# Substitutions in a minibinder against a JAB domain-containing protein

The target is a JAB domain-containing protein from unclassified Candidatus Aminicenantes.

Target sequence: MFVYLSDEVQQYFHSLVSCSFPENSTGLLIGHKRGTSFILENAFPGKKAFFTSPDEFWRTAQIFKQKLVGFYSLQPPATYQEKFFQPLTTGLLFLHLELSPAGKLIYHPYLIDFDRDFYLKPLNLIPAEGKK

Starting binder sequence: SKEYEKVLLELKEYLLDLIKKYLKLLKKSKNPGYREAFIIIIKQLLKVLKNLIDEFKEYKAENGGDDDEENDKIFAEIEAEFEEDKAEYEEEVN

Co-folded model of the target and the binder:
């Protein structure tokens, strides 16, 4: 399974971390699925309630329908595990954005999946980490 | 139906407020790196807002509503403001 990251979305993420605004640390991913892969076309910052309230997330998901492919966060996966990982978010992409000590942006894409319990399945990013 | 339209309008206002926030930051900032970042972020937000307005048009067409002219006018005005501020930034760095 692959996650395709356009130049525009990469520039957006780089710009987001350069601004140093904590309230923009989490947002929604807009795009589509092709087979088992995710095609990321847009992203935008989300309200915190989108990611801590199943009802608010569902309300938002209805607007974007299949174009809502997941969410991104500068916060680690553990922050969301018990509050967000649920049947409605199964099959969505979670893109963890990590700032390295050197100031480089590292992408950790996961599929929210279920096998006996909810877990994050690591995915492959295109372009690969470190090419930019 | 009514709940769908309410959520759609709330999200539209949220996006408009975000774009206005970043336009304000773009106007006030002296840091070229931050200004470049704000321009990139606003471009993405405008794309999302445009898609949302197009979704609202489709909903209104299917449900017998009118008045996509107000949303088109609002979008055109904020896009024009962005292009003006972006042009000012580009003039300053050349």
């Amino acid at each position: 399974m692959f996650v395709y990251l356009s130049d525009e979305v990469q520039q957006y993420f780089h710009s987001l971390v350069s601004c140093s605004f904590p309230e923009n640390s989490t947002g929604l991913l807009i795009g589509h699925k092709r087979g088992t892969s995710f095609i990321l076309e847009n992203a935008f910052p989300g309200k915190k309630a989108f990611f801590t309230s199943p009802d608010e997330f569902w309300r938002t998901a209805q607007i974007f329908k299949q174009k809502l492919v997941g969410f991104y966060s500068l916060q680690p996966p553990a922050t969301y595990q018990e509050k967000f990982f649920q049947p409605l978010t199964t099959g969505l992409l979670f893109l963890h954005l990590e700032l390295s000590p050197a100031g480089k942006l590292i992408y950790h894409p996961y599929l929210i999946d279920f096998d006996r319990d909810f877990y994050l399945k690591p995915l492959n990013l295109i372009p690969a980490e470190g090419k930019k | 139906s009514k709940e769908y339209e309410k959520v759609l309008l709330e999200l539209k206002e949220y996006l408009l407020d975000l774009i206005k926030k970043y336009l304000k930051l773009l106007k006030k900032s002296k840091n070229p790196g931050y200004r470049e970042a704000f321009i990139i972020i606003i471009k993405q937000l405008l794309k999302v807002l445009k898609n949302l307005i197009d979704e609202f048009k489709e909903y209104k067409a299917e449900n017998g509503g009118d008045d996509d002219e107000e949303n088109d006018k609002i979008f055109a005005e904020i896009e024009a403001e962005f292009e003006e501020d972006k042009a000012e930034y580009e003039e300053e760095v050349n």

Nothing here is measured in a lab: the structures are computed, and each effect is judged from the predicted interface.

## 1. Gln44His

The binder bearing Gln44His is predicted to stick to the target worse than the starting design, which remains the current lead. On binder helix 2, histidine keeps glutamine's contact with target Tyr12 and adds hydrogen bonds to target Asn42 and the Glu8 backbone. However, binder Val48 loses touch with target Asn42, and binder Phe38 with target Phe21, which may offset the new bonds.

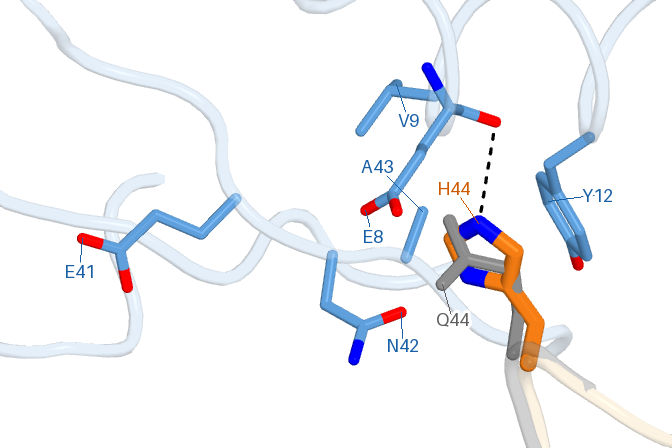
Gln44His near target Glu8, Tyr12 and Asn42, with the old side chain gray, the new one orange and target residues blue. Here and below, any dashes link polar atoms that lie close in one sampled model; the description keeps to bonds found in a majority of the models.

## 2. Val48Asn

Predicted engagement of the target intensifies with Val48Asn. On helix 2, valine rests against target Asn42, Phe44 and Phe64. Asparagine gives up Phe64, keeps Phe44, and hydrogen-bonds to target Asn42 and the Ala43 backbone. Its amide probably satisfies polar groups on this target strand that valine can only cover. This mutant becomes the current lead.

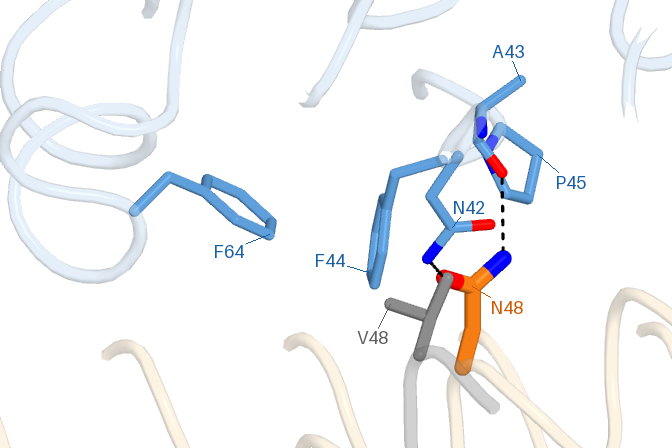
Val48Asn with target Asn42, Ala43, Phe44 and Phe64.

## 3. Tyr14His

Against the current lead, Tyr14His likely ties on predicted binding and is not kept. On helix 1, tyrosine lies across target Pro45, Gly46 and Lys47 and hydrogen-bonds to the Gly46 backbone. Histidine still touches Lys47 and bonds to the Pro45 backbone instead, apparently an even trade.

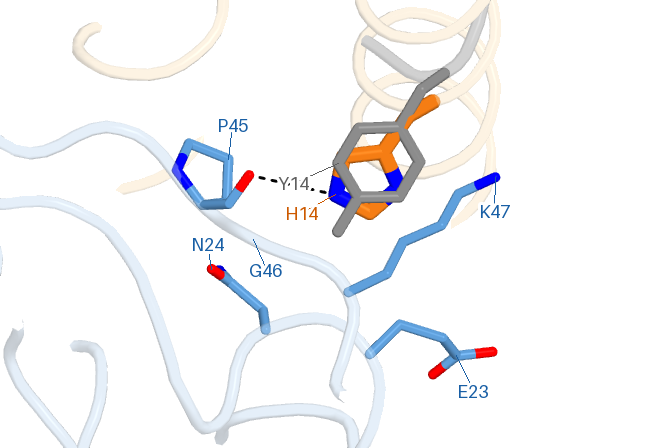
Tyr14His beside target Pro45, Gly46 and Lys47.

## 4. Val7Ala

My expectation is that Val7Ala greatly weakens binding, so the lead stands. On helix 1, valine nestles against target Arg59 and Ile63. The mutant cannot be placed reliably on the target, leaving its contacts unknown, but alanine's methyl group is plausibly too small to fill this spot.

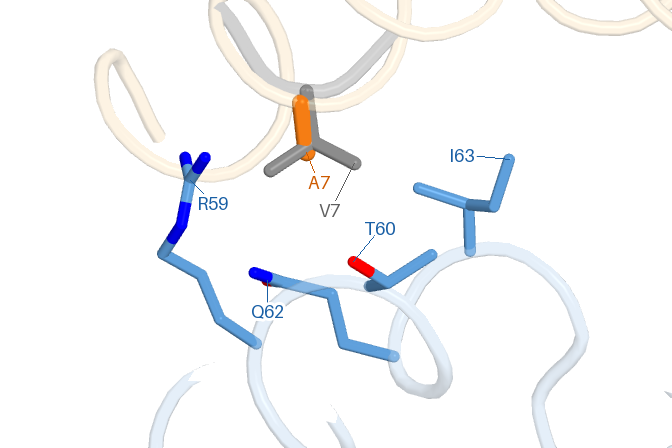
Val7Ala laid onto the earlier design's pose, with target Arg59, Thr60 and Ile63.

## 5. Val7Gln

The binder bearing Val7Gln is predicted to hold the target less well than the current lead and is dropped. Glutamine keeps valine's contact with target Ile63 and hydrogen-bonds to target Glu56, Arg59 and Thr60, while binder Phe38 loses target Phe21. The new bonds may not repay the cost of stripping water from an amide where a nonpolar side chain fits.

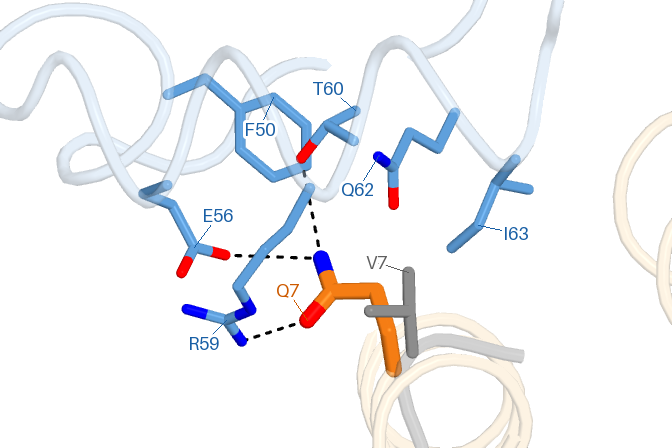
Val7Gln among target Glu56, Arg59, Thr60 and Ile63.

## 6. Gln44His

With Gln44His made alongside binder Asn48, modelled engagement of the target intensifies. Here glutamine already touches target Tyr12 and hydrogen-bonds to target Asn42. Histidine does both and also bonds to the target's Ala43 backbone. Binder Lys21 and Lys47 gain contact with target Phe21 and Glu8, respectively, although binder Phe38 again loses Phe21.

Only binder position 48 distinguishes this design from mutant 1, so histidine's value depends on that neighbor, a helical turn away. Perhaps Asn48 helps align it with the target strand. The current lead now carries both substitutions.

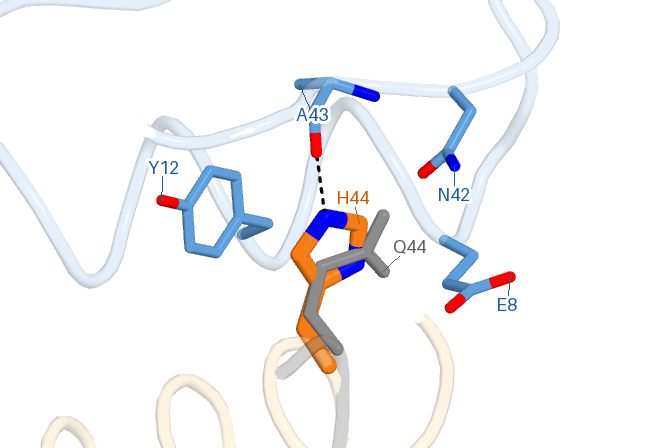
Gln44His with target Glu8, Tyr12, Asn42 and Ala43.

## 7. Leu8Arg

Leu8Arg likely ties with the current lead on computed binding and is not adopted. Both side chains reach from helix 1 to target Ile63, so arginine's hydrocarbon stem presumably stands in for leucine.

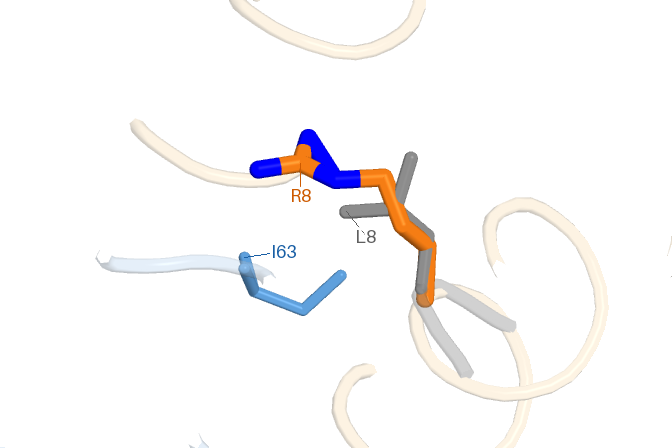
Leu8Arg next to target Ile63.

## 8. Glu55Met

My guess from the prediction is that Glu55Met leaves binding about unchanged, and the lead stays. On helix 2, glutamate only grazes target Lys65, whereas methionine settles against target Ile63. The added nonpolar contact may be too peripheral to matter.

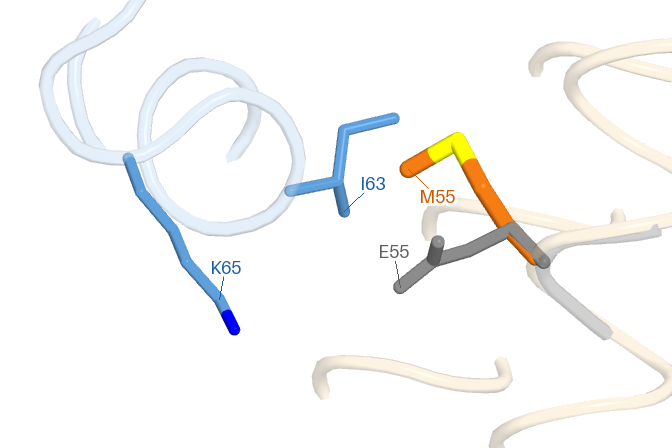
Glu55Met with target Ile63 and Lys65.

## 9. Leu15Val

The binder bearing Leu15Val is expected to stick about as well as the current lead and is not carried forward. On helix 1, leucine covers target Phe44 and Pro45, while the shorter valine reaches only Phe44. Contact with Pro45 from this position seems dispensable.

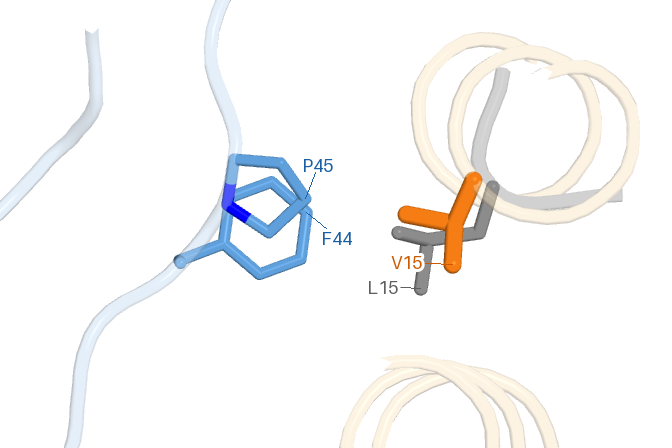
Leu15Val facing target Phe44 and Pro45.

## 10. Glu55Leu

Predicted engagement persists essentially unchanged with Glu55Leu, so glutamate stays. A glancing contact with target Lys65 gives way to an equally faint one with target Ile63, again suggesting that this binder position contributes little.

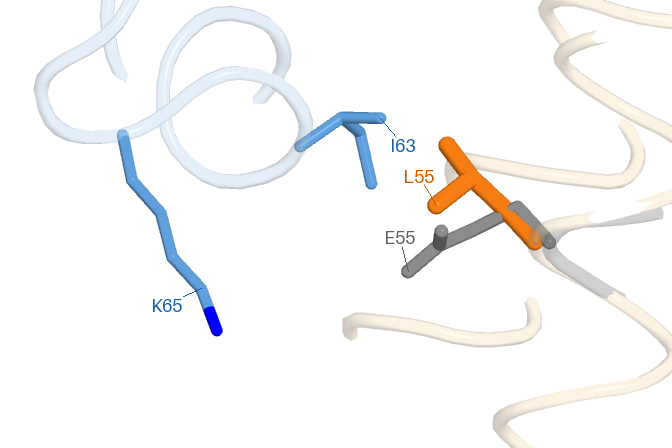
Glu55Leu near target Ile63 and Lys65.

## 11. His44Ser

Against the current lead, His44Ser likely loses on predicted binding and is set aside. Serine still touches target Tyr12 but lacks histidine's hydrogen bonds to target Asn42 and the Ala43 backbone. Although polar, it is probably too short to reach the strand.

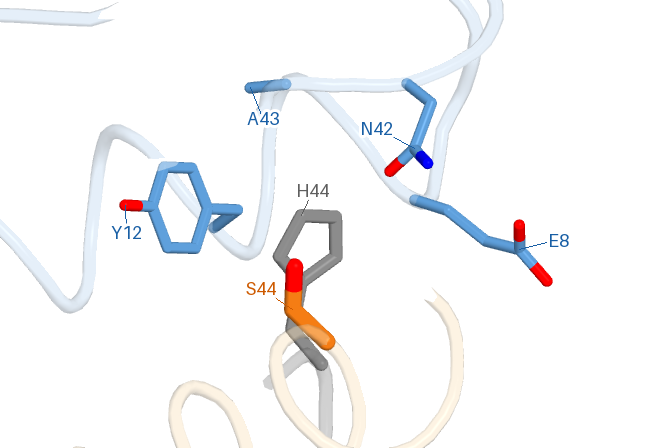
His44Ser with target Tyr12, Asn42 and Ala43.

## 12. Val7Leu

I expect that Val7Leu leaves binding much the same, and valine is retained. Leucine keeps the contacts with target Arg59 and Ile63 and adds target Thr60, while binder Glu3 loses its salt bridge to Arg59. Together with the alanine and glutamine mutants, this suggests that the site favors a nonpolar side chain at least as large as valine.

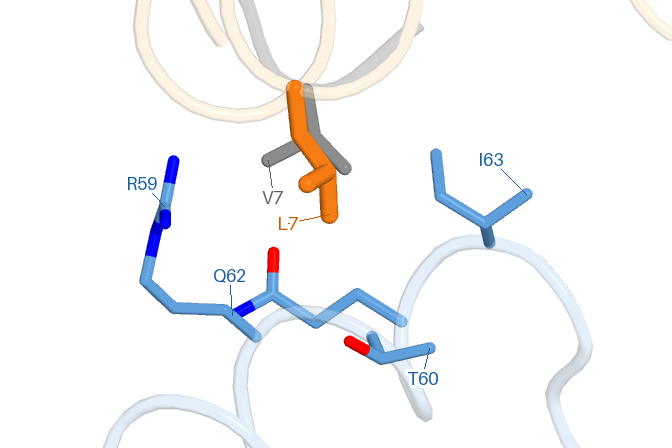
Val7Leu beside target Arg59, Thr60 and Ile63.

## 13. Leu45Arg

The binder bearing Leu45Arg is predicted to stick far worse than the current lead and is discarded. On helix 2, leucine leans on target Pro45. No trustworthy arrangement of the mutant complex emerges, so its contacts cannot explain the result. One possibility is that a long, charged side chain cannot fit in this nonpolar spot.

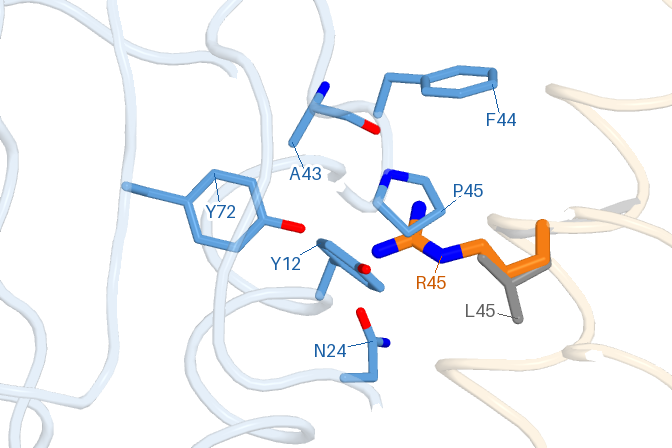
Leu45Arg laid onto the earlier design's pose, with target Tyr12, Phe44 and Pro45.

## 14. Leu18Lys

Computed engagement wanes sharply with Leu18Lys, and the lead holds. On helix 1, leucine sits against target Asn24 and Pro45. Lysine hydrogen-bonds to Asn24 but leaves Pro45, and binder Lys21 no longer lies snugly against target Phe21 and Glu23. Nonpolar cover of the target's proline appears to be worth more than the new bond.

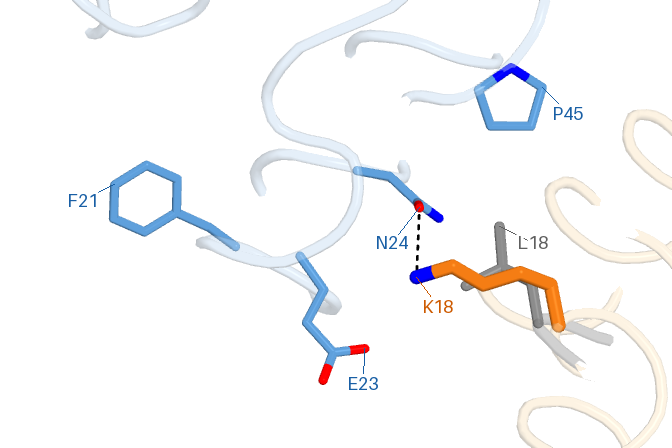
Leu18Lys among target Phe21, Glu23, Asn24 and Pro45.

## 15. Ala37Tyr

Against the current lead, Ala37Tyr is a likely tie on modelled binding and is not kept. On helix 2, alanine touches target Ser15, and tyrosine extends the contact to target Ser18 and Cys19. There seems to be room for a ring, but no clear reward for it.

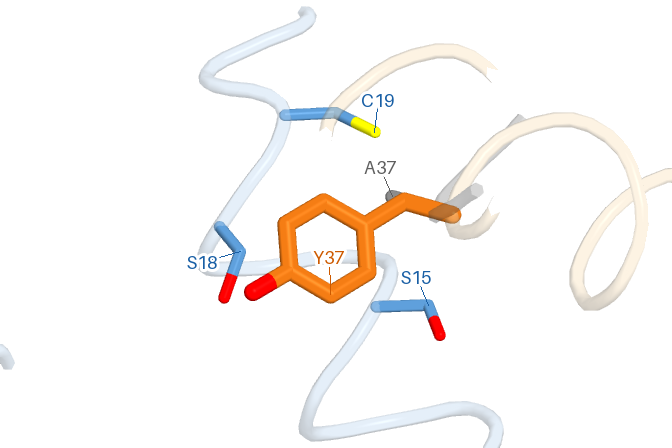
Ala37Tyr along target Ser15, Ser18 and Cys19.

## 16. Leu11Met

My reading of the prediction is that Leu11Met leaves binding roughly unchanged, so leucine stays. From helix 1, either residue fits among target Phe44, Phe50, Thr60 and Ile63. Flexible and similar in size, methionine probably fills this largely hydrophobic patch equally well.

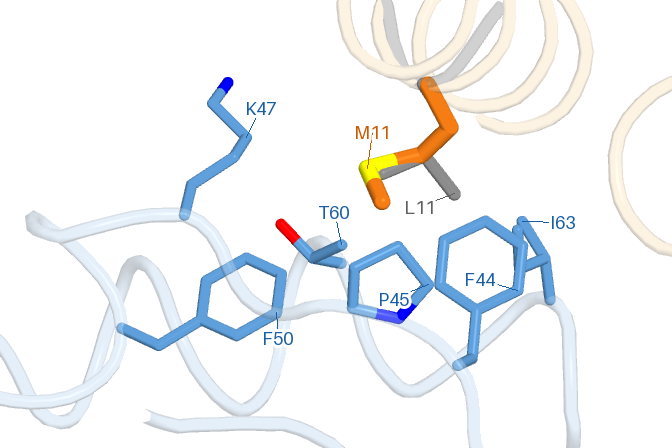
Leu11Met with target Phe44, Phe50, Thr60 and Ile63.

## 17. Tyr14Phe

The binder bearing Tyr14Phe is predicted to hold on about as well as the current lead and does not replace it. Phenylalanine keeps the contacts with target Pro45, Gly46 and Lys47 but, having no hydroxyl, loses the hydrogen bond to the Gly46 backbone. That bond apparently adds little.

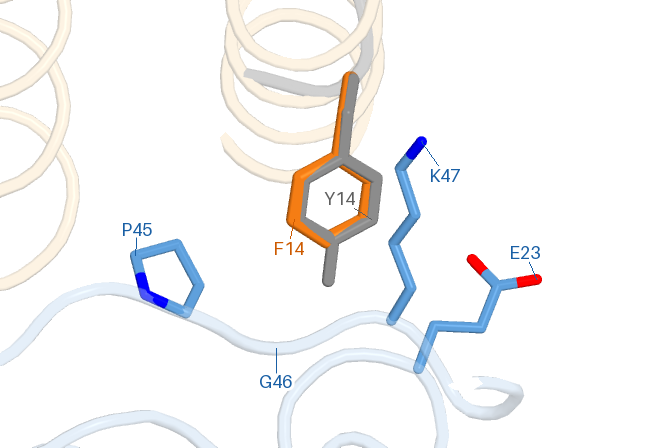
Tyr14Phe beside target Pro45, Gly46 and Lys47.

## The final design

The best design is mutant 6, which carries Val48Asn and Gln44His and is predicted to bind far better than the start.

Final sequence: SKEYEKVLLELKEYLLDLIKKYLKLLKKSKNPGYREAFIIIIKHLLKNLKNLIDEFKEYKAENGGDDDEENDKIFAEIEAEFEEDKAEYEEEVN

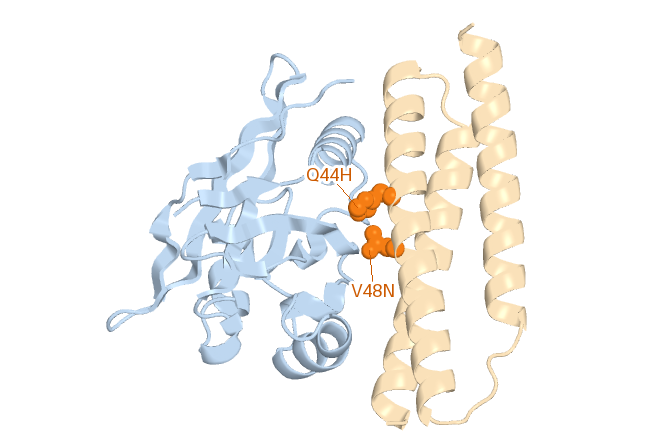
The final complex, with the target pale blue, the binder pale orange, and the Gln44His and Val48Asn side chains as orange spheres.

## What this target wants from a binder

The predictions favor polar side chains on binder helix 2 that can hydrogen-bond to target Asn42 and the Ala43 backbone. Asparagine serves at binder position 48, and histidine at 44 helps with Asn48 but hurts with Val48.

Elsewhere they favor nonpolar cover: valine or leucine at binder position 7 against target Arg59 and Ile63, and leucines at binder positions 18 and 45 over target Pro45. Leucine or methionine suits binder position 11, near target Phe44 and Phe50, and each aromatic ring tried is accepted at binder position 14. The substitutions tried at binder positions 8, 15, 37 and 55 make little difference.

In the binder, the predictions argue against alanine or glutamine at 7, serine at 44, and positive charges at 18 or 45. Extra hydrogen bonds are not enough in themselves: they accompany the gains at the target strand, but do not make up for replacing binder Val7 or Leu18.